The target was a thermonuclease family protein from Bacillaceae, possibly a single domain of it.

Target sequence: MYVNMYVSNGERVTVNVTRVIDGDTFVADVSFNVLGNVFVLKEQHFRMEGINAPERKGETKELGEASRAFLESVIGGKSVEVVVPSKEKYGRWLATVYLGDLDVNGYMVQQGYAVFREY

Starting nanobody, numbered sequentially along the chain: QVQLQESGGGLVQAGGSLRLSCAASGRTSGIYAMAWFRQTPGKEREFVAAITMLTSTTLYADSVKGRLTISRGNAKNTVSLQMNVLKPDDTAVYYCAALVYRGNEFPFYWGQGTQVTVSS

Modelled complex:
């Protein structure tokens, strides 16, 4: 049952961040409780919706690593809440990330470590 | 597309100071960040410092922290690199660069470089 990932848009799911891959992508474990039993989806990949960070390779390597390190400083090793409207084509969850009242996706842009995606 | 013009290079004694400037022209819309790299003969270009154009967020290589300062220039789409307490190891060609965000890509543009020589 994937109810906690597909129940509705707008519901927040708590996840435990295990690895920050770059300034817009991270890995987290999803825990949920069913009738007193804790189930864990390990190593789920999340893509932060609506933003882009510089790549961690080539000419943008240093800016990309700075973006990753900043995201790591904000969410690394922490429990955060995600809003997941859908799973993208490549098996990553598209997510808006919240740390308390902080919209982390917007925060990355506000702090200069990412840009809003063009559509 | 984007053209970058460096200025301010030259010869300086160790311990001295120098200020580099860079101006971007051409299709400058979407410049996300401007940066300085440097290169000595036979080595790859080395990152020095960057600044984001909207938020003025700065990033420095560890080797230059506390000695070199990147800042926005007075004119639009300009940056400066204030270089203090210069060492002979800082001798290099310094390149200005611009990182543009356009079409969900981050294209990168280089200037022609300016020589900085630090004598003992």
């Amino acid at each position: 049952m994937y109810v906690n990932m597909y129940v509705s848009n707008g519901e927040r799911v708590t996840v435990n961040v295990t690895r920050v891959i770059d300034g817009d992508t991270f890995v987290a474990d999803v825990s949920f409780n069913v009738l007193g039993n804790v189930f864990v989806l390990k190593e789920q990949h999340f893509r932060m919706e609506g933003i882009n960070a510089p790549e961690r390779k080539g000419e943008t390597k240093e800016l990309g690593e700075a973006s990753r390190a900043f995201l790591e400083s904000v969410i690394g090793g922490k429990s955060v809440e995600v809003v997941v409207p859908s799973k993208e084509k490549y098996g990553r969850w598209l997510a808006t990330v919240y740390l308390g009242d902080l919209d982390v996706n917007g925060y990355m842009v506000q702090q200069g470590y990412a840009v809003f995606r063009e559509y | 597309q984007v053209q970058l013009q460096e200025s301010g290079g030259g010869l300086v004694q160790a311990g001295g100071s120098l200020r580099l400037s860079c101006a971007a022209s051409g299709r400058t819309s979407g410049i996300y960040a401007m940066a300085w790299f440097r290169q000595t003969p036979g080595k790859e270009r080395e990152f020095v410092a960057a600044i984001t154009m909207l938020t003025s967020t700065t990033l420095y290589a560890d080797s230059v922290k506390g000695r070199l300062t990147i800042s926005r220039g007075n004119a639009k789409n300009t940056v400066s690199l204030q270089m203090n307490v210069l060492k002979p190891d800082d001798t290099a060609v310094y390149y200005c660069a611009a990182l543009v965000y356009r079409g969900n890509e981050f294209p990168f543009y280089w200037g022609q470089g300016t020589q900085v020589t630090v004598s003992s």

All structures and changes in binding described here were computed, and none was measured.

## Tyr101→Trp

In the starting design, which served as the first template, CDR3 residue Tyr101 hydrogen-bonded to the target's Asn52 and lay against Asn52, Val115 and Glu118. The replacement Tyr101→Trp was predicted to destabilize the complex severely, and no reliable binding geometry emerged. The indole probably fitted poorly in a space suited to a smaller ring with a hydroxyl group.

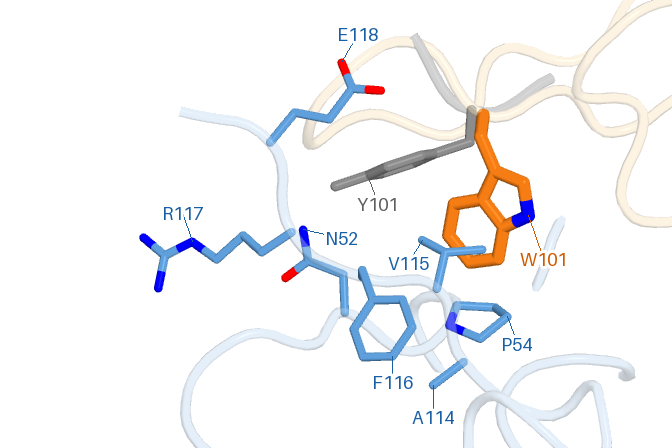
Tyr101→Trp near target Asn52, Val115 and Glu118, with the old side chain gray, the new one orange and target residues blue. These views use one predicted model apiece and draw its polar contacts as dashes; some don't hold up in repeat predictions, and the text doesn't count them.

## Gly103→Pro

Gly103, also in CDR3, made a backbone hydrogen bond to the target's Glu118. With proline here, the variant underperformed badly in silico and could not be placed with confidence. Proline lacks an amide hydrogen and restricts backbone angles, either of which could have disrupted this contact.

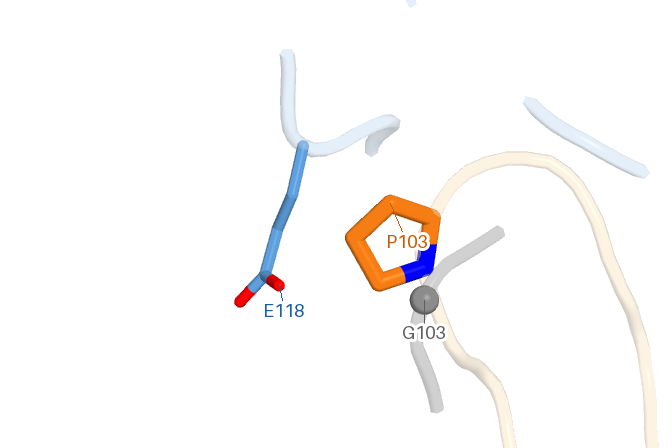
Gly103→Pro beside target Glu118.

## Phe106→Ile

The ring of CDR3 Phe106 covered the target's Asn52, Ala53 and Pro54. Phe106→Ile was predicted to impair binding greatly, leaving the arrangement of the complex uncertain. Hydrophobicity alone seemed insufficient: a short, branched side chain cannot offer this loop the broad face of an aromatic ring.

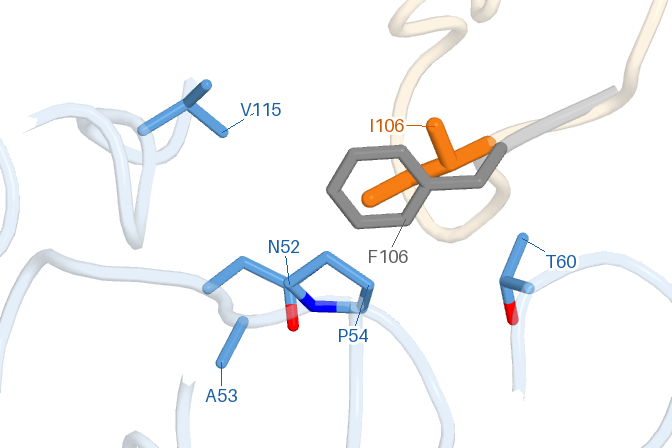
Phe106→Ile near target Asn52, Ala53 and Pro54.

## Thr55→Ser

CDR2 residue Thr55 rested on the target's Gly112, just past the end of a helix. The serine variant underperformed the template in silico. Ser55 only grazed target residues 110–112, although the binder's Thr52 now reached Gly112. The missing methyl group had probably helped fill the space over the glycine.

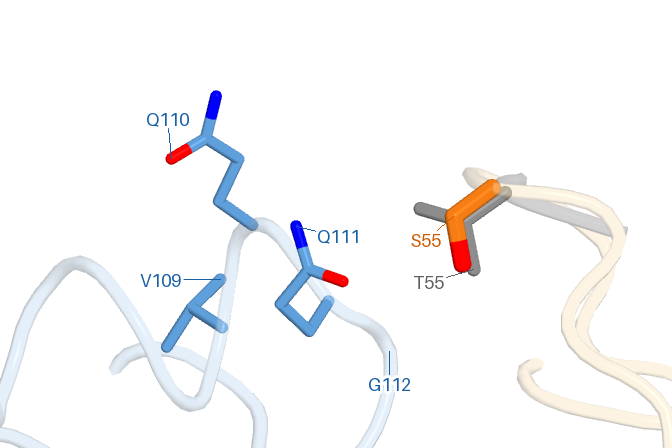
Thr55→Ser near target Gln110, Gln111 and Gly112.

## Ala50→Arg + Asn104→Tyr

Ala50 in CDR2 touched the target's Leu63, while Asn104 in CDR3 hydrogen-bonded to target Asn52 and the backbone of Glu118. Together, the replacements were predicted to destabilize the complex strongly. No dependable model resulted. A long, charged arginine seemed ill suited to a close contact with leucine, but the tyrosine could also have been responsible.

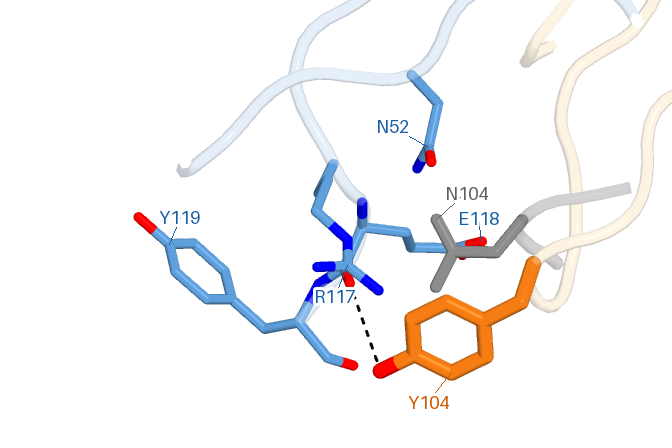
Asn104→Tyr, one of the two replacements, near target Asn52, Arg117 and Glu118.

## Tyr32→Phe + Asn104→Asp

CDR1 residue Tyr32 lay against the target's Pro54 and Val115 and hydrogen-bonded to the Gly112 backbone; Asn104 bridged target Asn52 and Glu118. This variant fell far below the template in silico, with no well-defined binding mode. Phenylalanine removed a hydrogen-bonding hydroxyl, and aspartate brought negative charge toward Glu118. Either or both may have mattered.

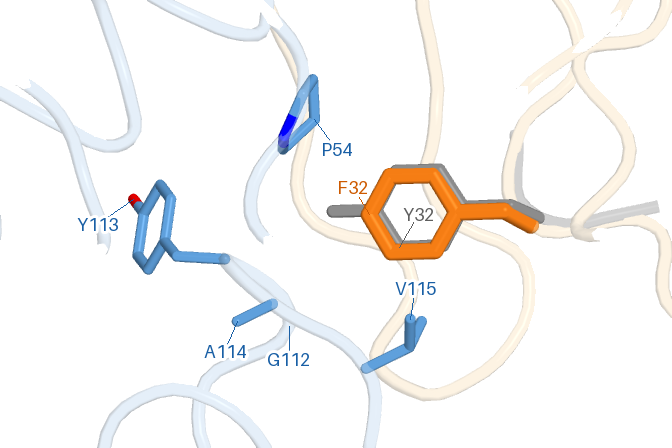
Tyr32→Phe, one of the two replacements, near target Pro54, Gly112 and Val115.

## Arg102→Ser

Arg102 in CDR3 made only glancing contact with the target's Glu118. Its replacement by serine was predicted to impair binding. Ser102 touched Glu118 just as lightly, so the contacts did not explain the difference. Arginine may have attracted the glutamate electrostatically, which does not require close packing.

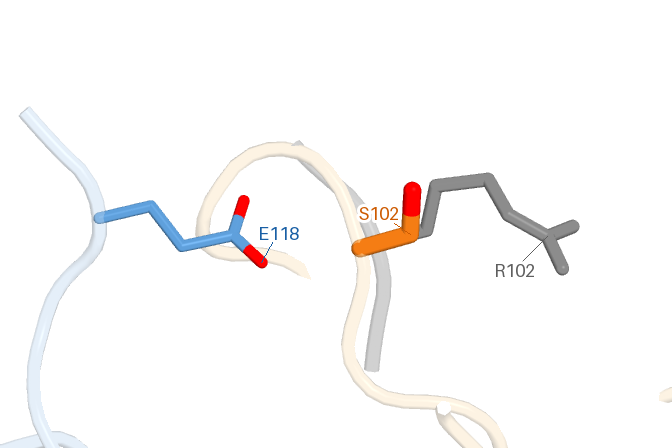
Arg102→Ser beside target Glu118.

## Phe108→Tyr

CDR3 Phe108 leaned on Glu59 in a target loop. Phe108→Tyr was predicted to stabilize the complex, and this variant became the template. Tyr108 retained the Glu59 contact and also met the target's Thr60. A hydroxyl may have suited these polar surroundings, although no new hydrogen bond appeared.

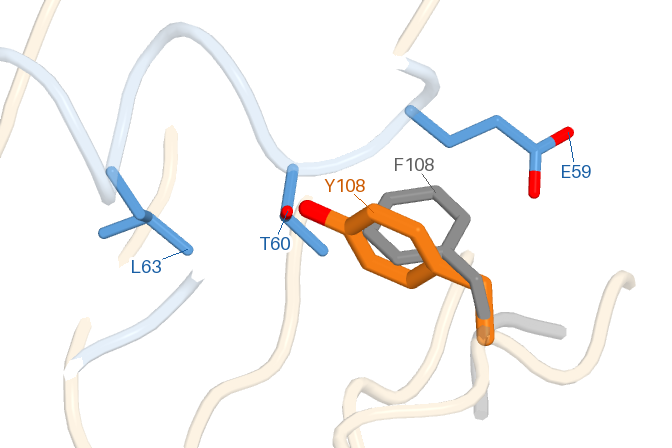
Phe108→Tyr near target Glu59, Thr60 and Leu63.

## Leu99→His

Leu99 in CDR3 sat against the target's Thr60. The histidine variant underperformed the new template by a wide margin in silico, and its position on the target was unresolved. With target Pro54 and Leu63 nearby, the site probably favored an aliphatic group over a rigid, polar ring.

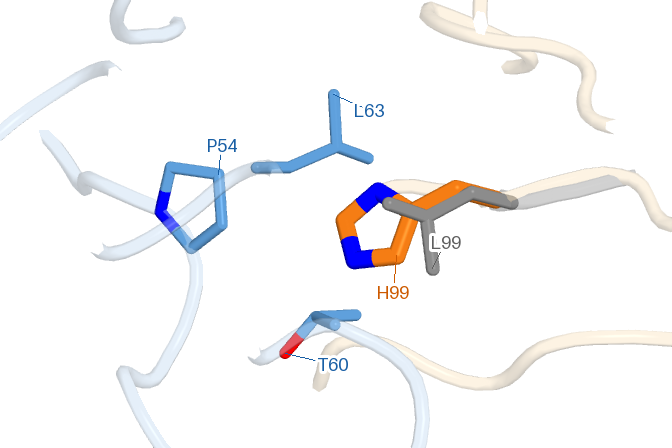
Leu99→His near target Pro54, Thr60 and Leu63.

## Arg102→Asn

Arg102, at the fringe of the target's Glu118, was next replaced by asparagine. The change was predicted to destabilize the complex. Asn102 made no persistent target contact, and its neighbors loosened: Tyr101 and Gly103 lost their interactions with Glu118, and Asn104 its hydrogen bond to target Asn52. Taken with the serine result, this suggested that arginine's charge or length helped hold CDR3 in place.

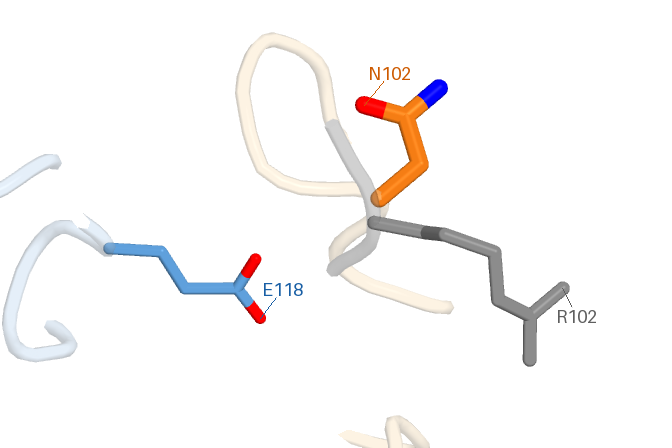
Arg102→Asn beside target Glu118.

## Tyr32→Leu + Tyr108→Lys

Tyr32 engaged the target's Pro54, Gly112 and Val115, and Tyr108 its Glu59 and Thr60. Replacing both was predicted to impair binding severely, and the modelled complex was unreliable. Any attraction between lysine and Glu59 apparently failed to offset the loss of two rings and the Tyr32 hydrogen bond. The individual effects could not be separated.

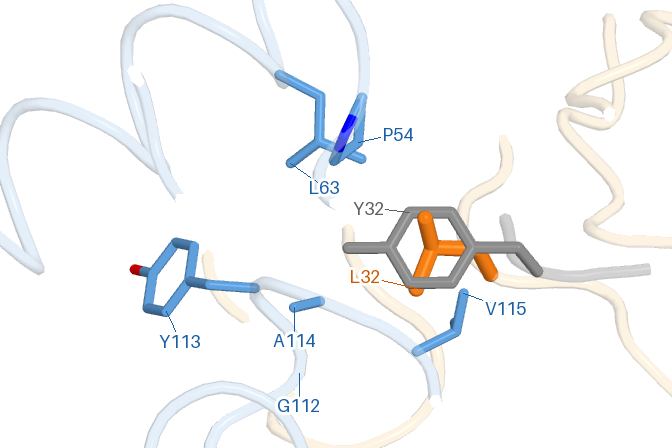
Tyr32→Leu, one of the two replacements, near target Pro54, Gly112 and Val115.

## Thr55→Leu + Asn104→His

In the template, Thr55 touched the target's Gln111 and Gly112, and Asn104 hydrogen-bonded to target Asn52 and the Glu118 backbone. The double replacement left predicted binding essentially unchanged and was not kept.

Leu55 contacted only Gln111, and His104 rested against Glu118 without either hydrogen bond. The binder's Thr57 lost its bond to the Gln111 backbone, while Tyr32 gained contacts with target Tyr113 and Ala114, including a hydrogen bond to the Tyr113 backbone. Gains and losses may have cancelled; the Asn104 bonds were evidently dispensable in this combination.

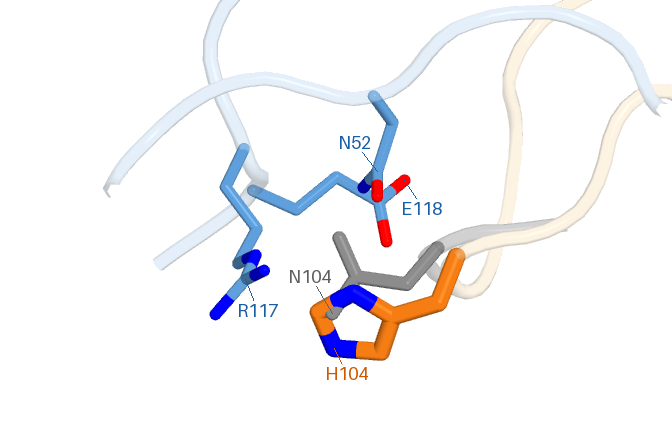
Asn104→His, one of the two replacements, near target Asn52, Arg117 and Glu118.

## Leu99→Arg

Leu99, the binder's contact with target Thr60, was changed to arginine. A large destabilization of the complex was predicted, and no trustworthy binding geometry was found. As with histidine, the likely difficulty was accommodating a larger, polar side chain where a compact nonpolar one had fitted.

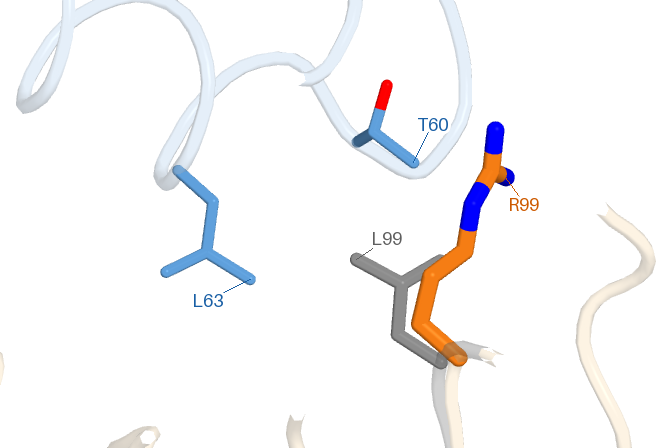
Leu99→Arg, laid onto the template's pose, near target Thr60 and Leu63.

## Leu59→Tyr

CDR2 Leu59 lay along a target helix, touching Glu62, Leu63 and Ala66. The tyrosine variant underperformed in silico. Tyr59 kept Leu63 and Ala66 but lost Glu62. Although Asn104 gained packing against target Glu118, Thr55 parted from Gly112, and Thr57 from the Gln111 backbone and Tyr113. The larger ring probably pushed this stretch of CDR2 away from the target.

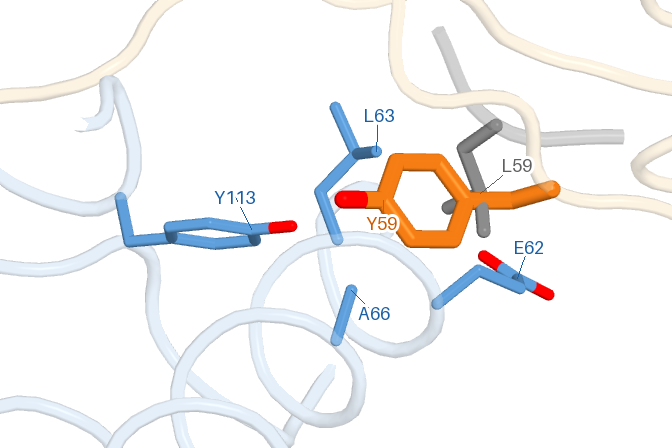
Leu59→Tyr near target Glu62, Leu63, Ala66 and Tyr113.

## Thr57→Ile

Thr57 in CDR2 hydrogen-bonded to the backbone of the target's Gln111 and touched Tyr113. Thr57→Ile was predicted to improve binding and was carried into the template.

Ile57 lay against both Gly112 and Tyr113, while Thr55 took over hydrogen bonding to the Gln111 backbone. The binder's Ala33 also reached target Leu63, though Leu59 lost Glu62. Isoleucine kept threonine's branched shape and added nonpolar surface, probably at little cost because a neighbor satisfied the backbone group it had released.

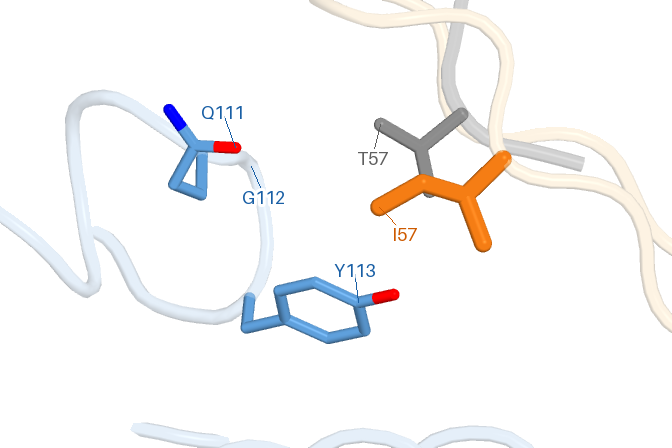
Thr57→Ile near target Gln111, Gly112 and Tyr113.

## Tyr101→Trp + Phe106→Met

Tyr101 contacted the target's Asn52, Val115 and Glu118, and Phe106 now spanned target residues 52–54 and Val115. Their joint replacement was predicted to impair binding drastically, leaving no credible model of the complex. Tryptophan had been strongly disfavored on its own in the starting design and could have accounted for the result, so little could be learned about methionine.

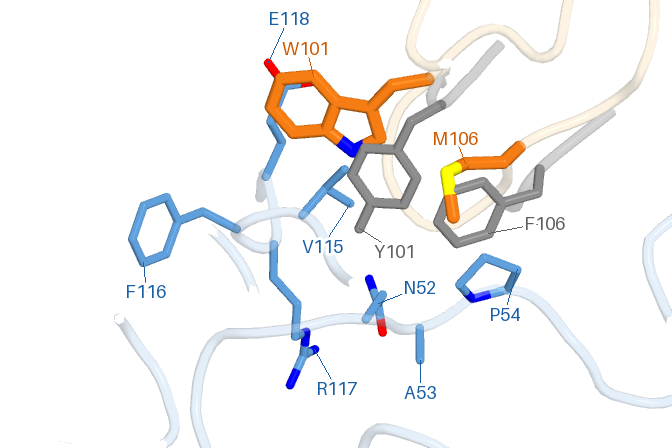
Tyr101→Trp + Phe106→Met near target Asn52, Pro54, Val115 and Glu118.

## Leu54→Arg + Tyr108→Phe

CDR2 Leu54 merely brushed the target's Val109, Gln110 and Gly112, while Tyr108 rested on target Glu59 and Thr60. The variant outperformed the template in silico, and both replacements were retained, restoring the original Phe108.

Arg54 hydrogen-bonded to the backbones of Val109 and Gln110, and Phe108 kept both contacts of the tyrosine. Leu59 regained target Glu62, and Asn104 settled against Arg117 and Glu118. The hydrogen bonds from Thr55 to Gln111 and from Asn104 to Asn52 were lost. The exposed carbonyls at the C-terminal end of a helix suit a positively charged donor, making arginine a plausible source of the gain, but it was never tested alone.

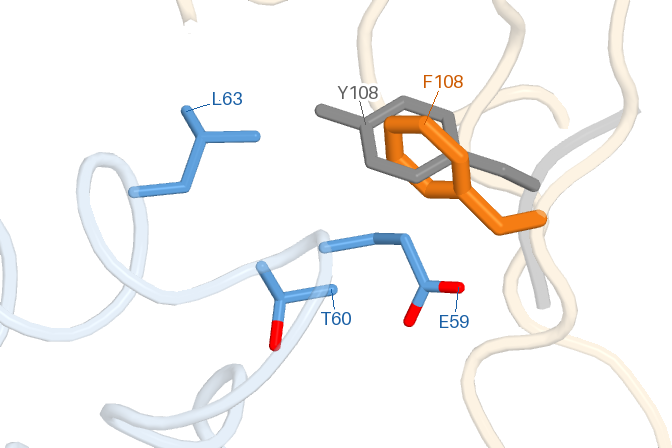
Tyr108→Phe, one of the two replacements, near target Glu59, Thr60 and Leu63.

## Ala33→Ile

The methyl group of CDR1 Ala33 touched the target's Leu63. Isoleucine here was predicted to destabilize the complex greatly, and the binder could no longer be positioned reliably. The gap probably had room for a methyl group but not for a larger, branched side chain.

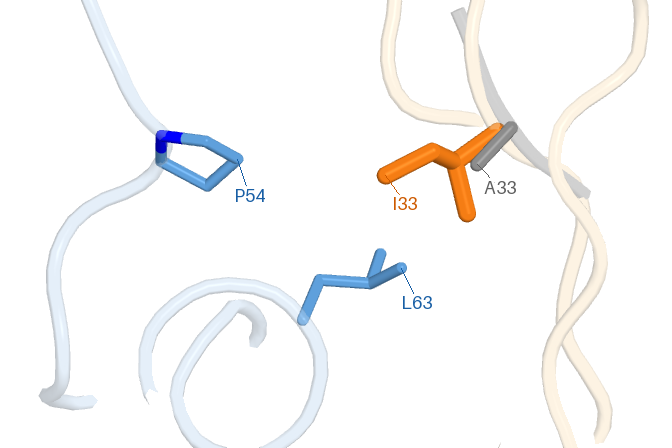
Ala33→Ile, laid onto the template's pose, near target Pro54 and Leu63.

## The resulting design and the target's preferences

The best design overall was the Leu54→Arg + Tyr108→Phe variant, which differed from the start only by Leu54→Arg + Thr57→Ile. It far outperformed the starting nanobody in silico, and its interface was modelled with confidence.

Final sequence: QVQLQESGGGLVQAGGSLRLSCAASGRTSGIYAMAWFRQTPGKEREFVAAITMRTSITLYADSVKGRLTISRGNAKNTVSLQMNVLKPDDTAVYYCAALVYRGNEFPFYWGQGTQVTVSS

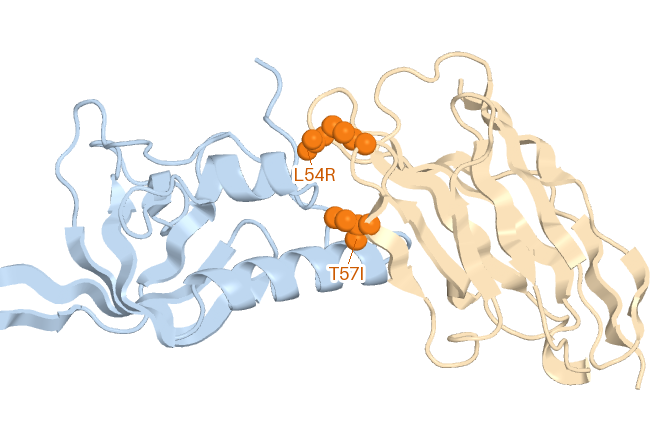
The final complex, with the target pale blue, the binder pale orange and the side chains that differ from the start as orange spheres.

The predictions favored aromatic rings over the target's Asn52–Pro54 loop and Val115: Phe106 for its flat face, and Tyr101 and probably Tyr32 for both packing and hydrogen bonding. Beside target Glu118 they favored Arg102 and an unconstrained Gly103, while Asn104 could give way to histidine in one combination. Against target Glu59 and Thr60, either phenylalanine or tyrosine served at position 108, with tyrosine ahead in the only direct comparison.

Around the target's Thr60 and the Leu63 helix, the preference was for nonpolar side chains of modest size: Ala33, Leu59, Leu99 and probably Ala50. The gains that lasted lay in CDR2, facing target residues 109–113. Here the models favored hydrophobic Ile57 against Gly112 and Tyr113, threonine over serine at position 55 and, less certainly, Arg54 bonding to the helix end.

The changes to avoid, by these predictions, were added bulk at binder positions 33, 59 and 101, polar or charged groups at 99, short neutral side chains at 102, proline at 103 and loss of the ring at 106.